# Design review of a minibinder against Vibrio cysteine dioxygenase

The starting design was a 70-residue, three-helix minibinder that lay with its first helix across the surface of a cysteine dioxygenase from Vibrio.

Target sequence: MTNILPTLIEEIRYNKSEHEINTPSSPFWLKISNLISKITPSELLNATVEHVKQSQYPTGSCIVHENGFFKISLFKDSQTELQIRLHFWPAGSQDTNIHNHRWHFISSIISGSMTFTNWETATDLDSAQDMTLYEVSDASSGLVKTKTNLGSTRLMAHSQYMVNTGTFHYCHKDVFHSGKANQATITLMITGAPTKPSTRVIFHSEARQSVTRTALSAEQQIELMTQATKELTSE

Starting binder: MSAEDKALAAMFLQFLFAERAELSDDDRAFVEALFRKLNEDGAMDPSLLSADDVRAIRAILQRLDERRAR

Modelled complex:
């Protein structure tokens, strides 16, 4: 039985050019995408628990907000900074903000259903929504986020689509997006290399901006994965 | 054509849709139309892709890569 996580990690560690890393159609990304397209939920979860037990890779951040999702960082390559992450979205959870990323990413919907909305700067002020734009950067080992208010902005949704079990979601690094779980959902995310130093987030003026991040211990991550496995086997 | 091949092609379609400003006019029109066809019921449904669609998506990817290399 092939262990998919060590295989993915080996592919990320293999020497590759900056062009290959930044080109989604490259041989590298085609191989990665093909590998993750064949993963079953049980294989992924079992391999993840095994990897977390054996790994010294620092555990990822977790959004503490009751309706948020959980991120489990499985691997980050020291040379390329490509990452493997697992996201667990409780049913009905959704992003509390509209945001972009420092890198593009590909997510496989291992189990469940997500609705993603992509946003752009409004060209029609009558239909646009007033919001507040922030620049976000890390401080103190990534547990503290520094937000700098960049002023008001206006956005409108330019596309929205649902992605279900067995399909992929791709997100360009500069695209502002937000996600909503239509049901309990597990995704496996592979990121590209970061090409900018910070992200931007956008809130409604009265939106909840108070979010405390708690780093989960390895034991807590295994417990979360055990919970996720039970949900998959019951359904 | 396997379900996995179609799922991968649907992902590439999302990429091409996100990058559509860099496509030729003909390729952009194809990508926009196909993306919306797959989302008619609000869901990205890869099973609606024909083998010809998969090949077209890959050809457009190759053309985009060539344009970026120039």
């Amino acid at each position: 039985m092939t262990n998919i996580l060590p295989t993915l990690i080996e592919e990320i560690r293999y020497n590759k050019s900056e062009h290959e890393i930044n080109t989604p159609s490259s041989p590298f990304w085609l191989k990665i995408s093909n590998l993750i397209s064949k993963i079953t939920p049980s294989e992924l979860l079992n391999a993840t628990v095994e990897h977390v037990k054996q790994s010294q890779y620092p555990t990822g951040s977790c959004i503490v907000h009751e309706n948020g999702f959980f991120k489990i960082s499985l691997f980050k390559d020291s040379q390329t900074e490509l990452q493997i992450r697992l996201h667990f979205w409780p049913a009905g959870s959704q992003d509390t903000n509209i945001h972009n990323h420092r890198w593009h990413f590909i997510s496989s919907i291992i189990s469940g259903s997500m609705t993603f909305t992509n946003w752009e700067t409004a060209t029609d002020l009558d239909s646009a929504q007033d919001m507040t734009l922030y620049e976000v950067s890390d401080a103190s080992s990534g547990l503290v986020k520094t937000k700098t208010n960049l002023g008001s902005t206006r956005l409108m949704a330019h596309s929205q689509y649902m992605v279900n079990t067995g399909t992929f979601h791709y997100c360009h690094k500069d695209v502002f997006h937000s996600g909503k779980a239509n049901q309990a959902t597990i995704t496996l995310m592979i990121t590209g290399a970061p090409t900018k130093p910070s992200t931007r987030v956008i809130f409604h003026s009265e939106a909840r901006q108070s979010v405390t991040r708690t780093a989960l211990s390895a034991e807590q991550q295994i417990e979360l994965m055990t919970q996720a496995t039970k949900e998959l086997t019951s359904e | 054509m396997s379900a996995e091949d179609k799922a991968l092609a649907a992902m590439f379609l999302q990429f091409l849709f996100a990058e559509r400003a860099e496509l030729s006019d003909d390729d952009r029109a194809f990508v926009e139309a196909l993306f919306r066809k797959l989302n008619e019921d609000g869901a990205m449904d890869p099973s609606l892709l024909s083998a010809d669609d998969v090949r077209a998506i890959r050809a457009i990817l190759q053309r985009l890569d060539e344009r970026r290399a120039r």

On binder helix 1, Ala7 and Met11 rested against target Phe168, with Met11 also reaching Ile106. Binder Phe12 met target Leu30, and Phe15 met Pro24 and Tyr170. Binder Gln14 hydrogen-bonded to target Tyr161, His169 and the backbone of Phe168 and Tyr170. The loop after helix 2 paired its backbone with that of target Met162, while helix 3 leaned on target Ser25.

All structures here were computed, and every effect on binding is a prediction, not a measurement. Each step modified the incumbent, the best design up to that point. Substitutions always refer to the binder.

1. Serine in place of Ala18 came out ahead in the prediction. Both side chains only grazed target Tyr170 and His172, and the hydroxyl made no new hydrogen bond, so the contacts did not explain the gain. The serine variant became the incumbent.

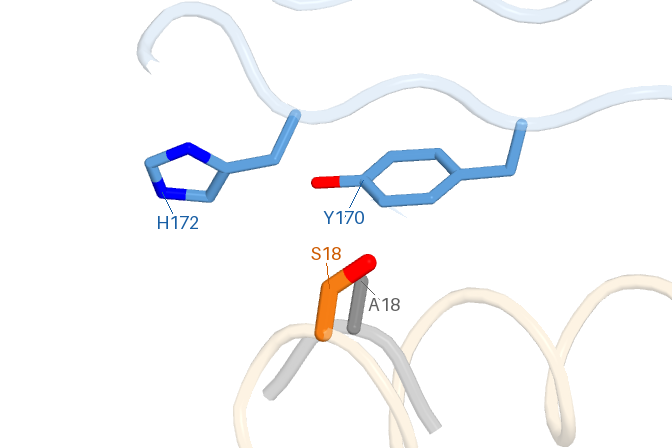
Serine in place of Ala18 beside target Tyr170 and His172, with the old side chain gray, the new one orange and target residues blue. Each close-up shows one of several predicted models, with close polar atoms joined by dashes; the text follows the consensus of the predictions, so the two can differ.

2. Valine in place of Leu8, tryptophan in place of Ser18 and serine in place of Ala43 were together predicted to strengthen binding. Where serine had hardly reached the target, Trp18 lay against Asn118, His158, Tyr170, His172 and Val175. Binder position 8 shifted from target Phe168 to Ser33, position 43 eased away from Met162, and binder Gln14 lost its bond to His169. A broad indole ring suits a patch rich in aromatic side chains and was the likeliest source of the gain, though it was not tested alone. All three substitutions were carried forward.

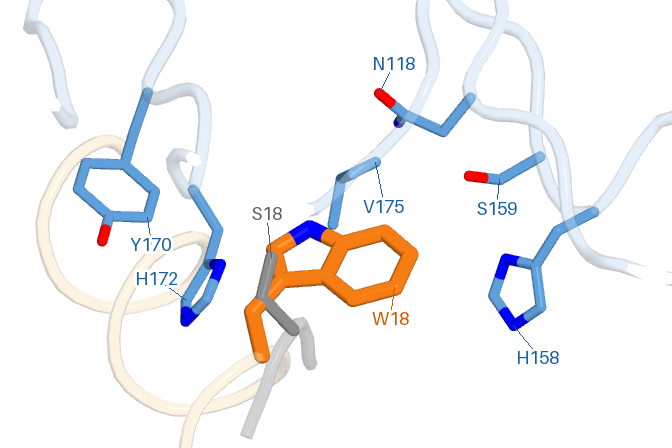
Tryptophan in place of Ser18, with target Asn118, His158, Tyr170, His172 and Val175.

3. Arginine in place of Ala3 left the prediction essentially unchanged. Neither residue kept up any contact with the target, so the added length and charge near the binder's amino terminus probably faced solvent. The incumbent stayed.

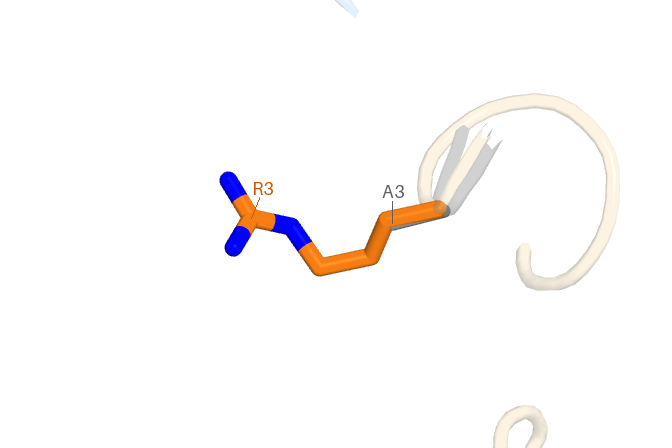
Arginine in place of Ala3, with no target residue near enough to draw.

4. Aspartate in place of Glu4, leucine in place of Phe17 and leucine in place of Arg58 gave a design about level by the score. The shorter acid still reached target Ser37. Leu17 kept only a trace of the phenyl ring's contact with target His158, while Leu58 newly brushed Leu30 and binder Phe35 settled against Ser159 and Tyr161. Small losses and gains may have cancelled, and nothing was adopted.

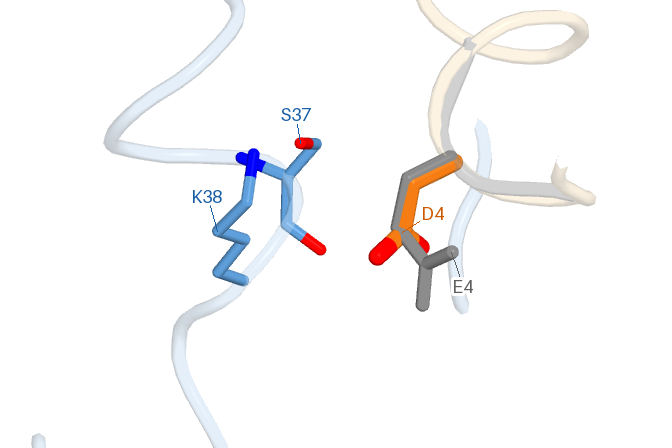
Aspartate in place of Glu4, near target Ser37 and Lys38.

5. With methionine in place of Phe15, tyrosine in place of Phe35 and serine in place of Asp41, the design was superior by the score. Phe35 had only skimmed the target, whereas Tyr35 sat against Ser159 and hydrogen-bonded to it. Met15 kept the contacts with target Pro24, Ser25 and Tyr170, and position 41 remained off the interface. Binder Glu19 also moved its hydrogen bond from target His172 to Tyr170. Pairing the tyrosine hydroxyl with a serine was a plausible benefit, but its share could not be separated. This variant became the incumbent.

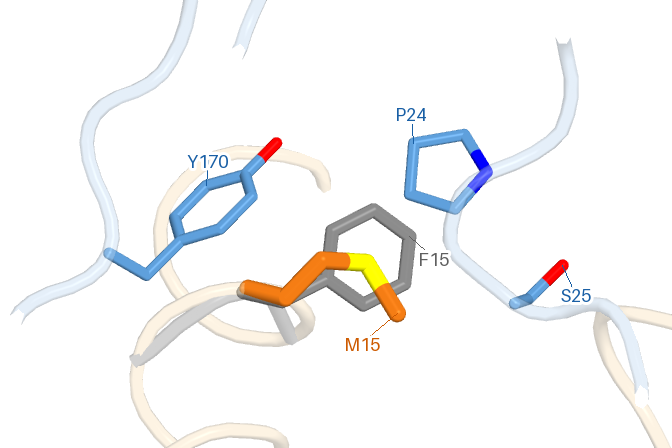
Methionine in place of Phe15, with target Pro24, Ser25 and Tyr170.

6. Threonine in place of Ala7, proline in place of Val8 and methionine in place of Arg68 came out far behind in the prediction. The binder could no longer be placed reliably. In the incumbent, Ala7 met target Phe168, Val8 met Ser33 and Asn34, and Arg68 hydrogen-bonded to Ser25. Proline lacks the backbone hydrogen a helix needs and was the leading suspect, although a branched threonine or the loss of arginine's bond could have contributed. The set was dropped.

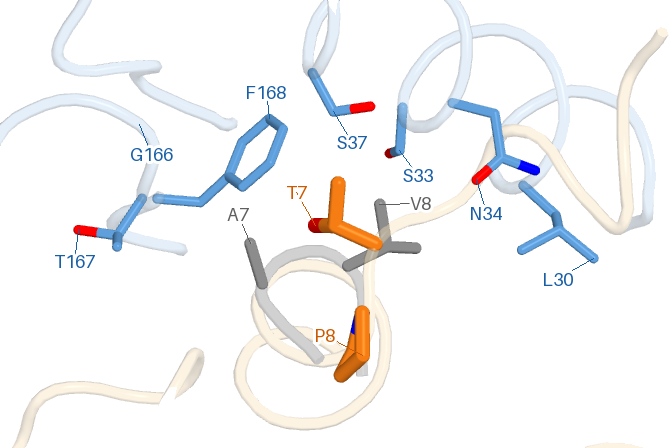
Proline in place of Val8 and threonine in place of Ala7, laid onto the earlier pose near target Ser33, Asn34 and Phe168.

7. Leucine in place of Met11, with phenylalanine in place of both Arg58 and Asp65, made no clear difference to predicted binding. Leucine covered the same hydrophobic patch as methionine, target Ile106, Phe168 and Tyr170, and position 58 still just brushed Leu30. Position 65 traded target Ser25 for Ser26, Pro27 and Leu30, while binder Glu19 lost its bond to Tyr170. The new helix 3 contacts brought no net benefit in this combination, and the incumbent held.

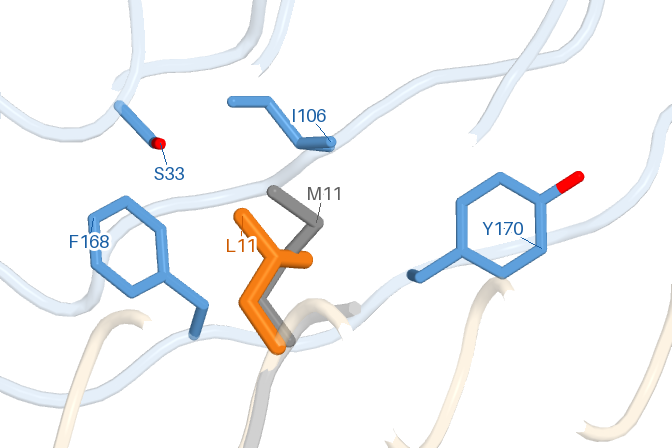
Leucine in place of Met11, with target Ser33, Ile106, Phe168 and Tyr170.

8. Phenylalanine in place of Ala7, tryptophan in place of Met11 and isoleucine in place of Gly42 were predicted to weaken binding greatly. Both aromatics kept the old partners, with Phe7 adding target Ile36 and Ser37 and Trp11 adding Trp29 and Ser33. Ile42 retained the backbone bond to target Met162. However, binder Glu4, Val8 and Phe12 lost their contacts with Ser37, Ser33 and Trp29, respectively. The large rings may have displaced their neighbours, or isoleucine may have strained a turn suited to glycine. None was kept.

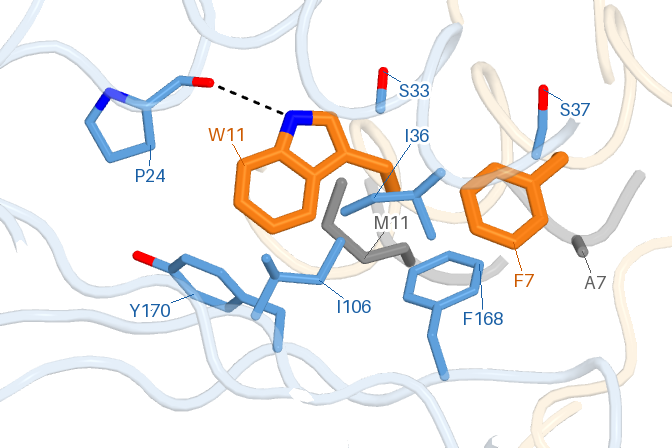
Tryptophan in place of Met11 and phenylalanine in place of Ala7, with target Ser33, Ile36, Ser37, Ile106, Phe168 and Tyr170.

9. Arginine in place of Gln14 was far inferior by the score. Glutamine had hydrogen-bonded to the backbone of target Phe168 and Tyr170 while lying against His169 and Tyr170; with arginine, no dependable binding arrangement emerged. An amide can both donate and accept hydrogen bonds along a strand's exposed backbone. Arginine's side chain is longer, charged and only a donor, which probably made it a poor fit. Gln14 stayed.

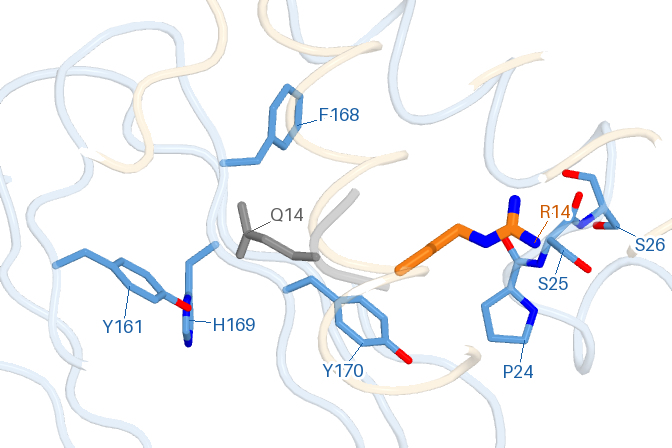
Arginine in place of Gln14, laid onto the earlier pose beside target Tyr161, Phe168, His169 and Tyr170.

10. Isoleucine in place of Val8 came out about even in the prediction. It met target Ser33 and Asn34 just as valine had. Nearby, binder Met11 exchanged Tyr170 for Ser33, and Glu19 lost its hold on Tyr170 and His172. The site apparently had room for an extra carbon without rewarding it, so valine remained.

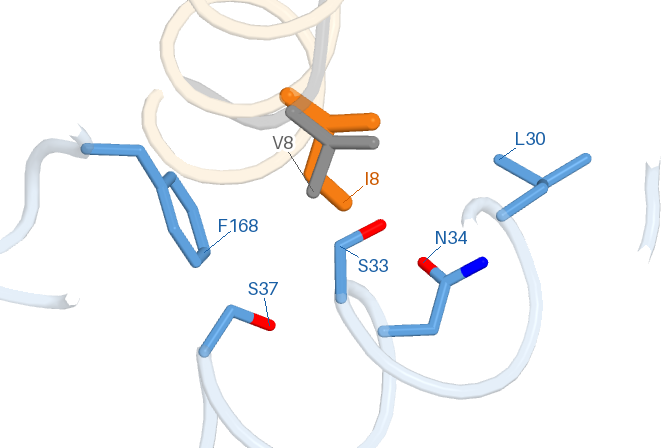
Isoleucine in place of Val8, with target Leu30, Ser33, Asn34 and Ser37.

11. Phenylalanine in place of Tyr35, asparagine in place of Ser43 and tyrosine in place of Leu61 fell far behind in the prediction. The model gave no trustworthy placement. The set removed the hydroxyl that had bonded to target Ser159, replaced the serine bonded to the backbone of Met162, and enlarged a leucine resting on Ser25. This step alone could not apportion the damage, and the incumbent stood.

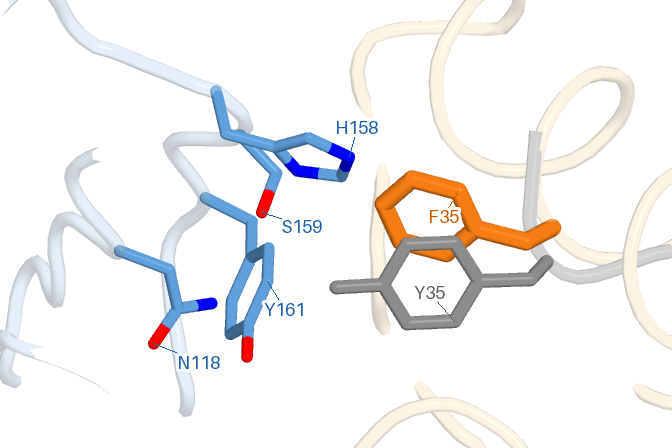
Phenylalanine in place of Tyr35, laid onto the earlier pose near target Asn118, His158, Ser159 and Tyr161.

12. Proline in place of Phe17 was predicted to weaken binding sharply. Phe17 had rested on target His158, and the variant's position was left unresolved. Leucine had nearly given up that contact in step 4 without a net penalty, so disruption of helix 1 between Gln14 and Trp18 was a likelier cause than loss of the ring. The proline was discarded.

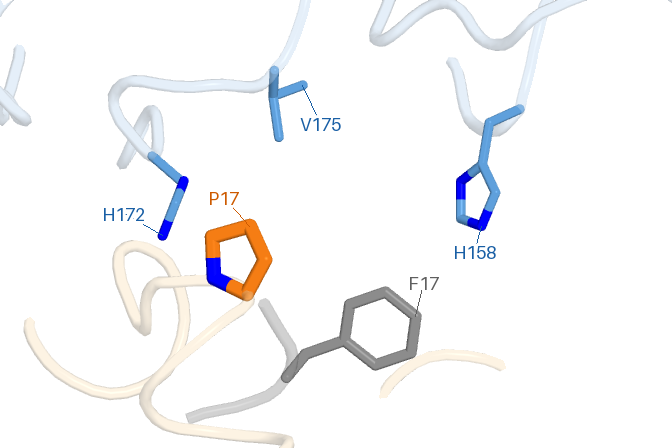
Proline in place of Phe17, laid onto the earlier pose with target His158, His172 and Val175.

13. Arginine in place of Ser43, glutamine in place of Met44 and glutamate in place of Arg68 produced a design inferior by the score. Arg43 lay against target Met162 but lacked serine's hydrogen bond to its backbone. Gln44 preserved methionine's contacts, and position 68 switched its bond from target Ser25 to His19. Binder Gln14, Glu19 and Tyr35 also lost some contact, suggesting a looser fit along the target's strands. The incumbent was retained.

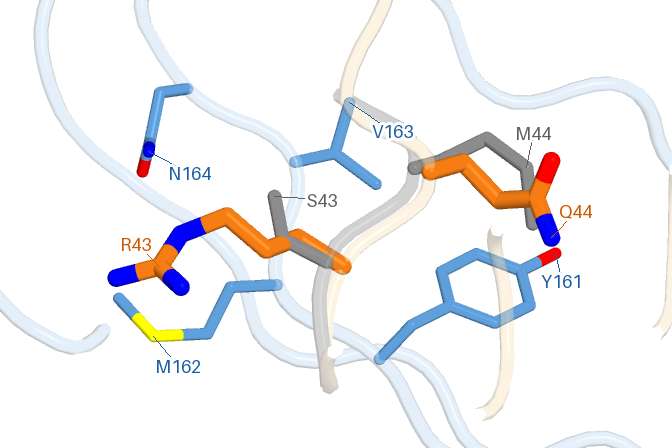
Glutamine in place of Met44 and arginine in place of Ser43, along target Tyr161, Met162, Val163 and Asn164.

14. Leucine in place of Met11, aspartate in place of Asn39 and glutamine in place of Asp65 roughly tied with the incumbent by the score. Leucine again reproduced methionine's contacts. Asp39, similar in shape to asparagine, still met target Ser159 and bonded to the backbone of Gln160. Gln65 gained a bond to the backbone of target Ser25 and reached Pro27, while binder Glu19 moved its bond from Tyr170 to Ser25. These looked like equivalent arrangements, and none was carried forward.

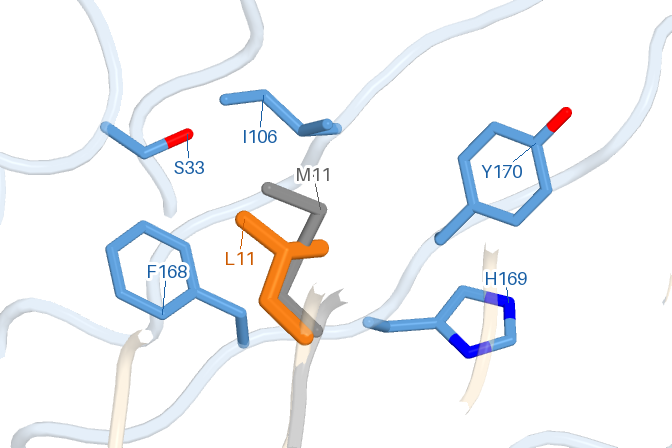
Leucine in place of Met11, beside target Ile106, Phe168, His169 and Tyr170.

15. Tyrosine in place of Met11, valine in place of Met15 and threonine in place of Tyr35 were predicted to leave binding about the same. Tyr11 covered the existing patch and added target His169, and Val15 kept methionine's partners. Thr35 lost contact with the target, including the bond to Ser159. That bond was therefore either dispensable or offset by other changes, such as new bonds from binder Glu19 to target Ser25. The incumbent stayed.

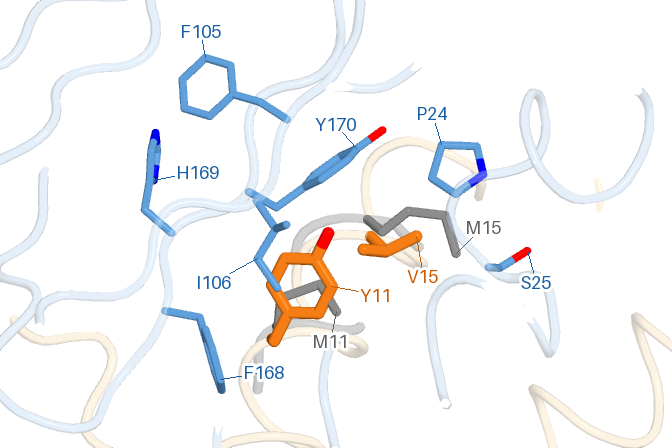
Tyrosine in place of Met11 and valine in place of Met15, with target Pro24, Ser25, Ile106, Phe168, His169 and Tyr170.

16. Methionine in place of Phe12, isoleucine in place of Gln14 and phenylalanine in place of Met44 were far inferior by the score. The binder took a different pose. Position 12 left target Trp29 and Leu30 for Glu223 and Leu224, while positions 14 and 44 left their strand partners for a surface around Val64. Isoleucine cannot make glutamine's side-chain hydrogen bonds, which may have released the original site, though the other substitutions could share responsibility. The variant was set aside.

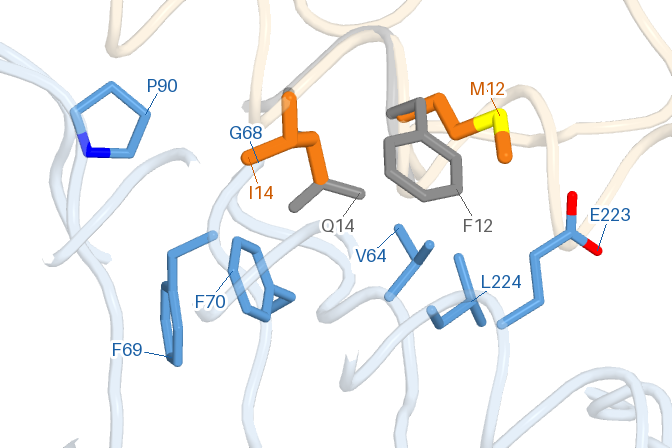
Isoleucine in place of Gln14 and methionine in place of Phe12, with the old binder laid onto the new pose near target Val64, Phe69, Phe70, Pro90, Glu223 and Leu224.

17. Tyrosine in place of Leu61 came out far behind in the prediction. Leucine had sat against target Ser25, and the variant could not be docked with any certainty. The larger, more polar ring may have crowded that target loop or disturbed the binder's own helical packing. This substitution could by itself account for step 11, leaving the effects of its companions there unknown. Leu61 was kept.

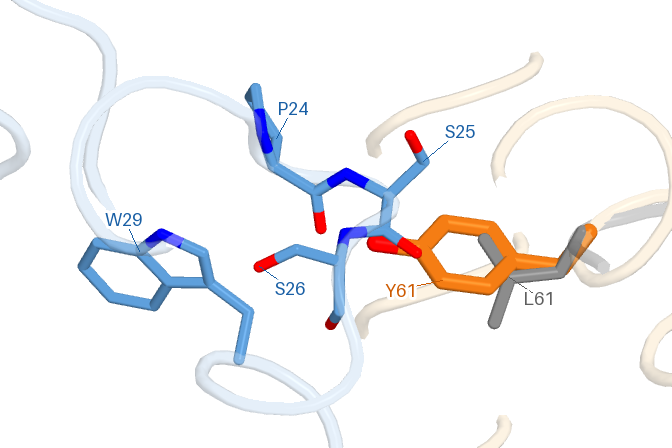
Tyrosine in place of Leu61, laid onto the earlier pose beside target Pro24, Ser25, Ser26 and Trp29.

18. Asparagine in place of Gln14, glutamine in place of Met15 and threonine in place of Asn39 were predicted to weaken binding. Asn14 kept the bond to the backbone of target Tyr170 and added one to Tyr161, but lost the bond to Phe168. Gln15 retained target Tyr170 while losing Pro24 and Ser25. Thr39 gave up target Ser159 and the Gln160 backbone bond for contact with Tyr161. A shorter amide at 14 and a polar residue at 15 plausibly fitted less well, but neither was isolated. The incumbent held.

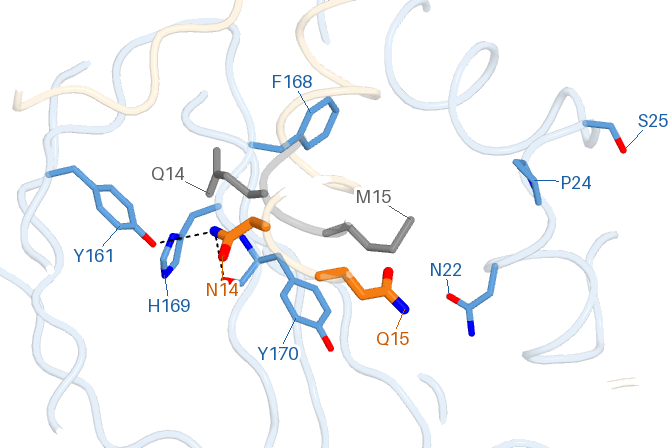
Asparagine in place of Gln14 and glutamine in place of Met15, with target Pro24, Ser25, Tyr161, Phe168 and Tyr170.

The best design overall came from step 5. It differed from the start by Val8, Met15, Trp18, Tyr35, Ser41 and Ser43, was far superior to it by the score, and had a confidently predicted interface.

Final binder: MSAEDKAVAAMFLQMLFWERAELSDDDRAFVEALYRKLNESGSMDPSLLSADDVRAIRAILQRLDERRAR

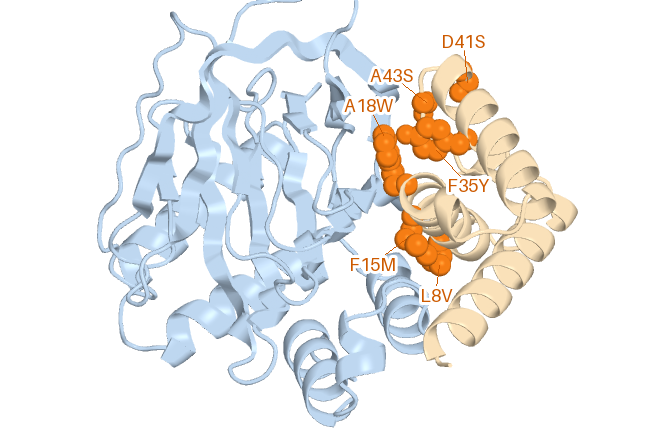
The whole final complex, with the target pale blue, the binder pale orange and side chains that differ from the start as orange spheres.

The predictions favored an unbroken first helix carrying most of the interface, with glutamine at binder position 14 bonding to the backbone of target Phe168 and Tyr170. Every variant that replaced it fell behind, although only arginine was tested alone. Tryptophan at 18, covering the patch around target His158, Tyr170 and His172, belonged to a favored combination. Position 11 suited a largely hydrophobic side chain over target Ile106 and Phe168, with methionine, leucine and tyrosine all appearing in comparable designs. Methionine or valine served at 15, alongside alanine at 7, valine or isoleucine at 8, and phenylalanine at 12 against target Trp29 and Leu30.

Beyond that helix, the favored design paired the backbone of binder Gly42 and Met44 with target Met162, supported by Ser43. Tyr35 and Asn39 offered hydrogen bonds to target Ser159 and Gln160, though Tyr35 appeared replaceable. Leucine was strongly preferred to tyrosine at 61, beside target Ser25, whereas binder positions 3, 58 and 65 tolerated the changes tried. The predictions argued against proline within helix 1 and against giving up Gln14. On the weaker evidence of combined substitutions, they also disfavored adding bulk at 7, 11 and 42 together, and replacing Ser43, Met44 and Arg68 with arginine, glutamine and glutamate.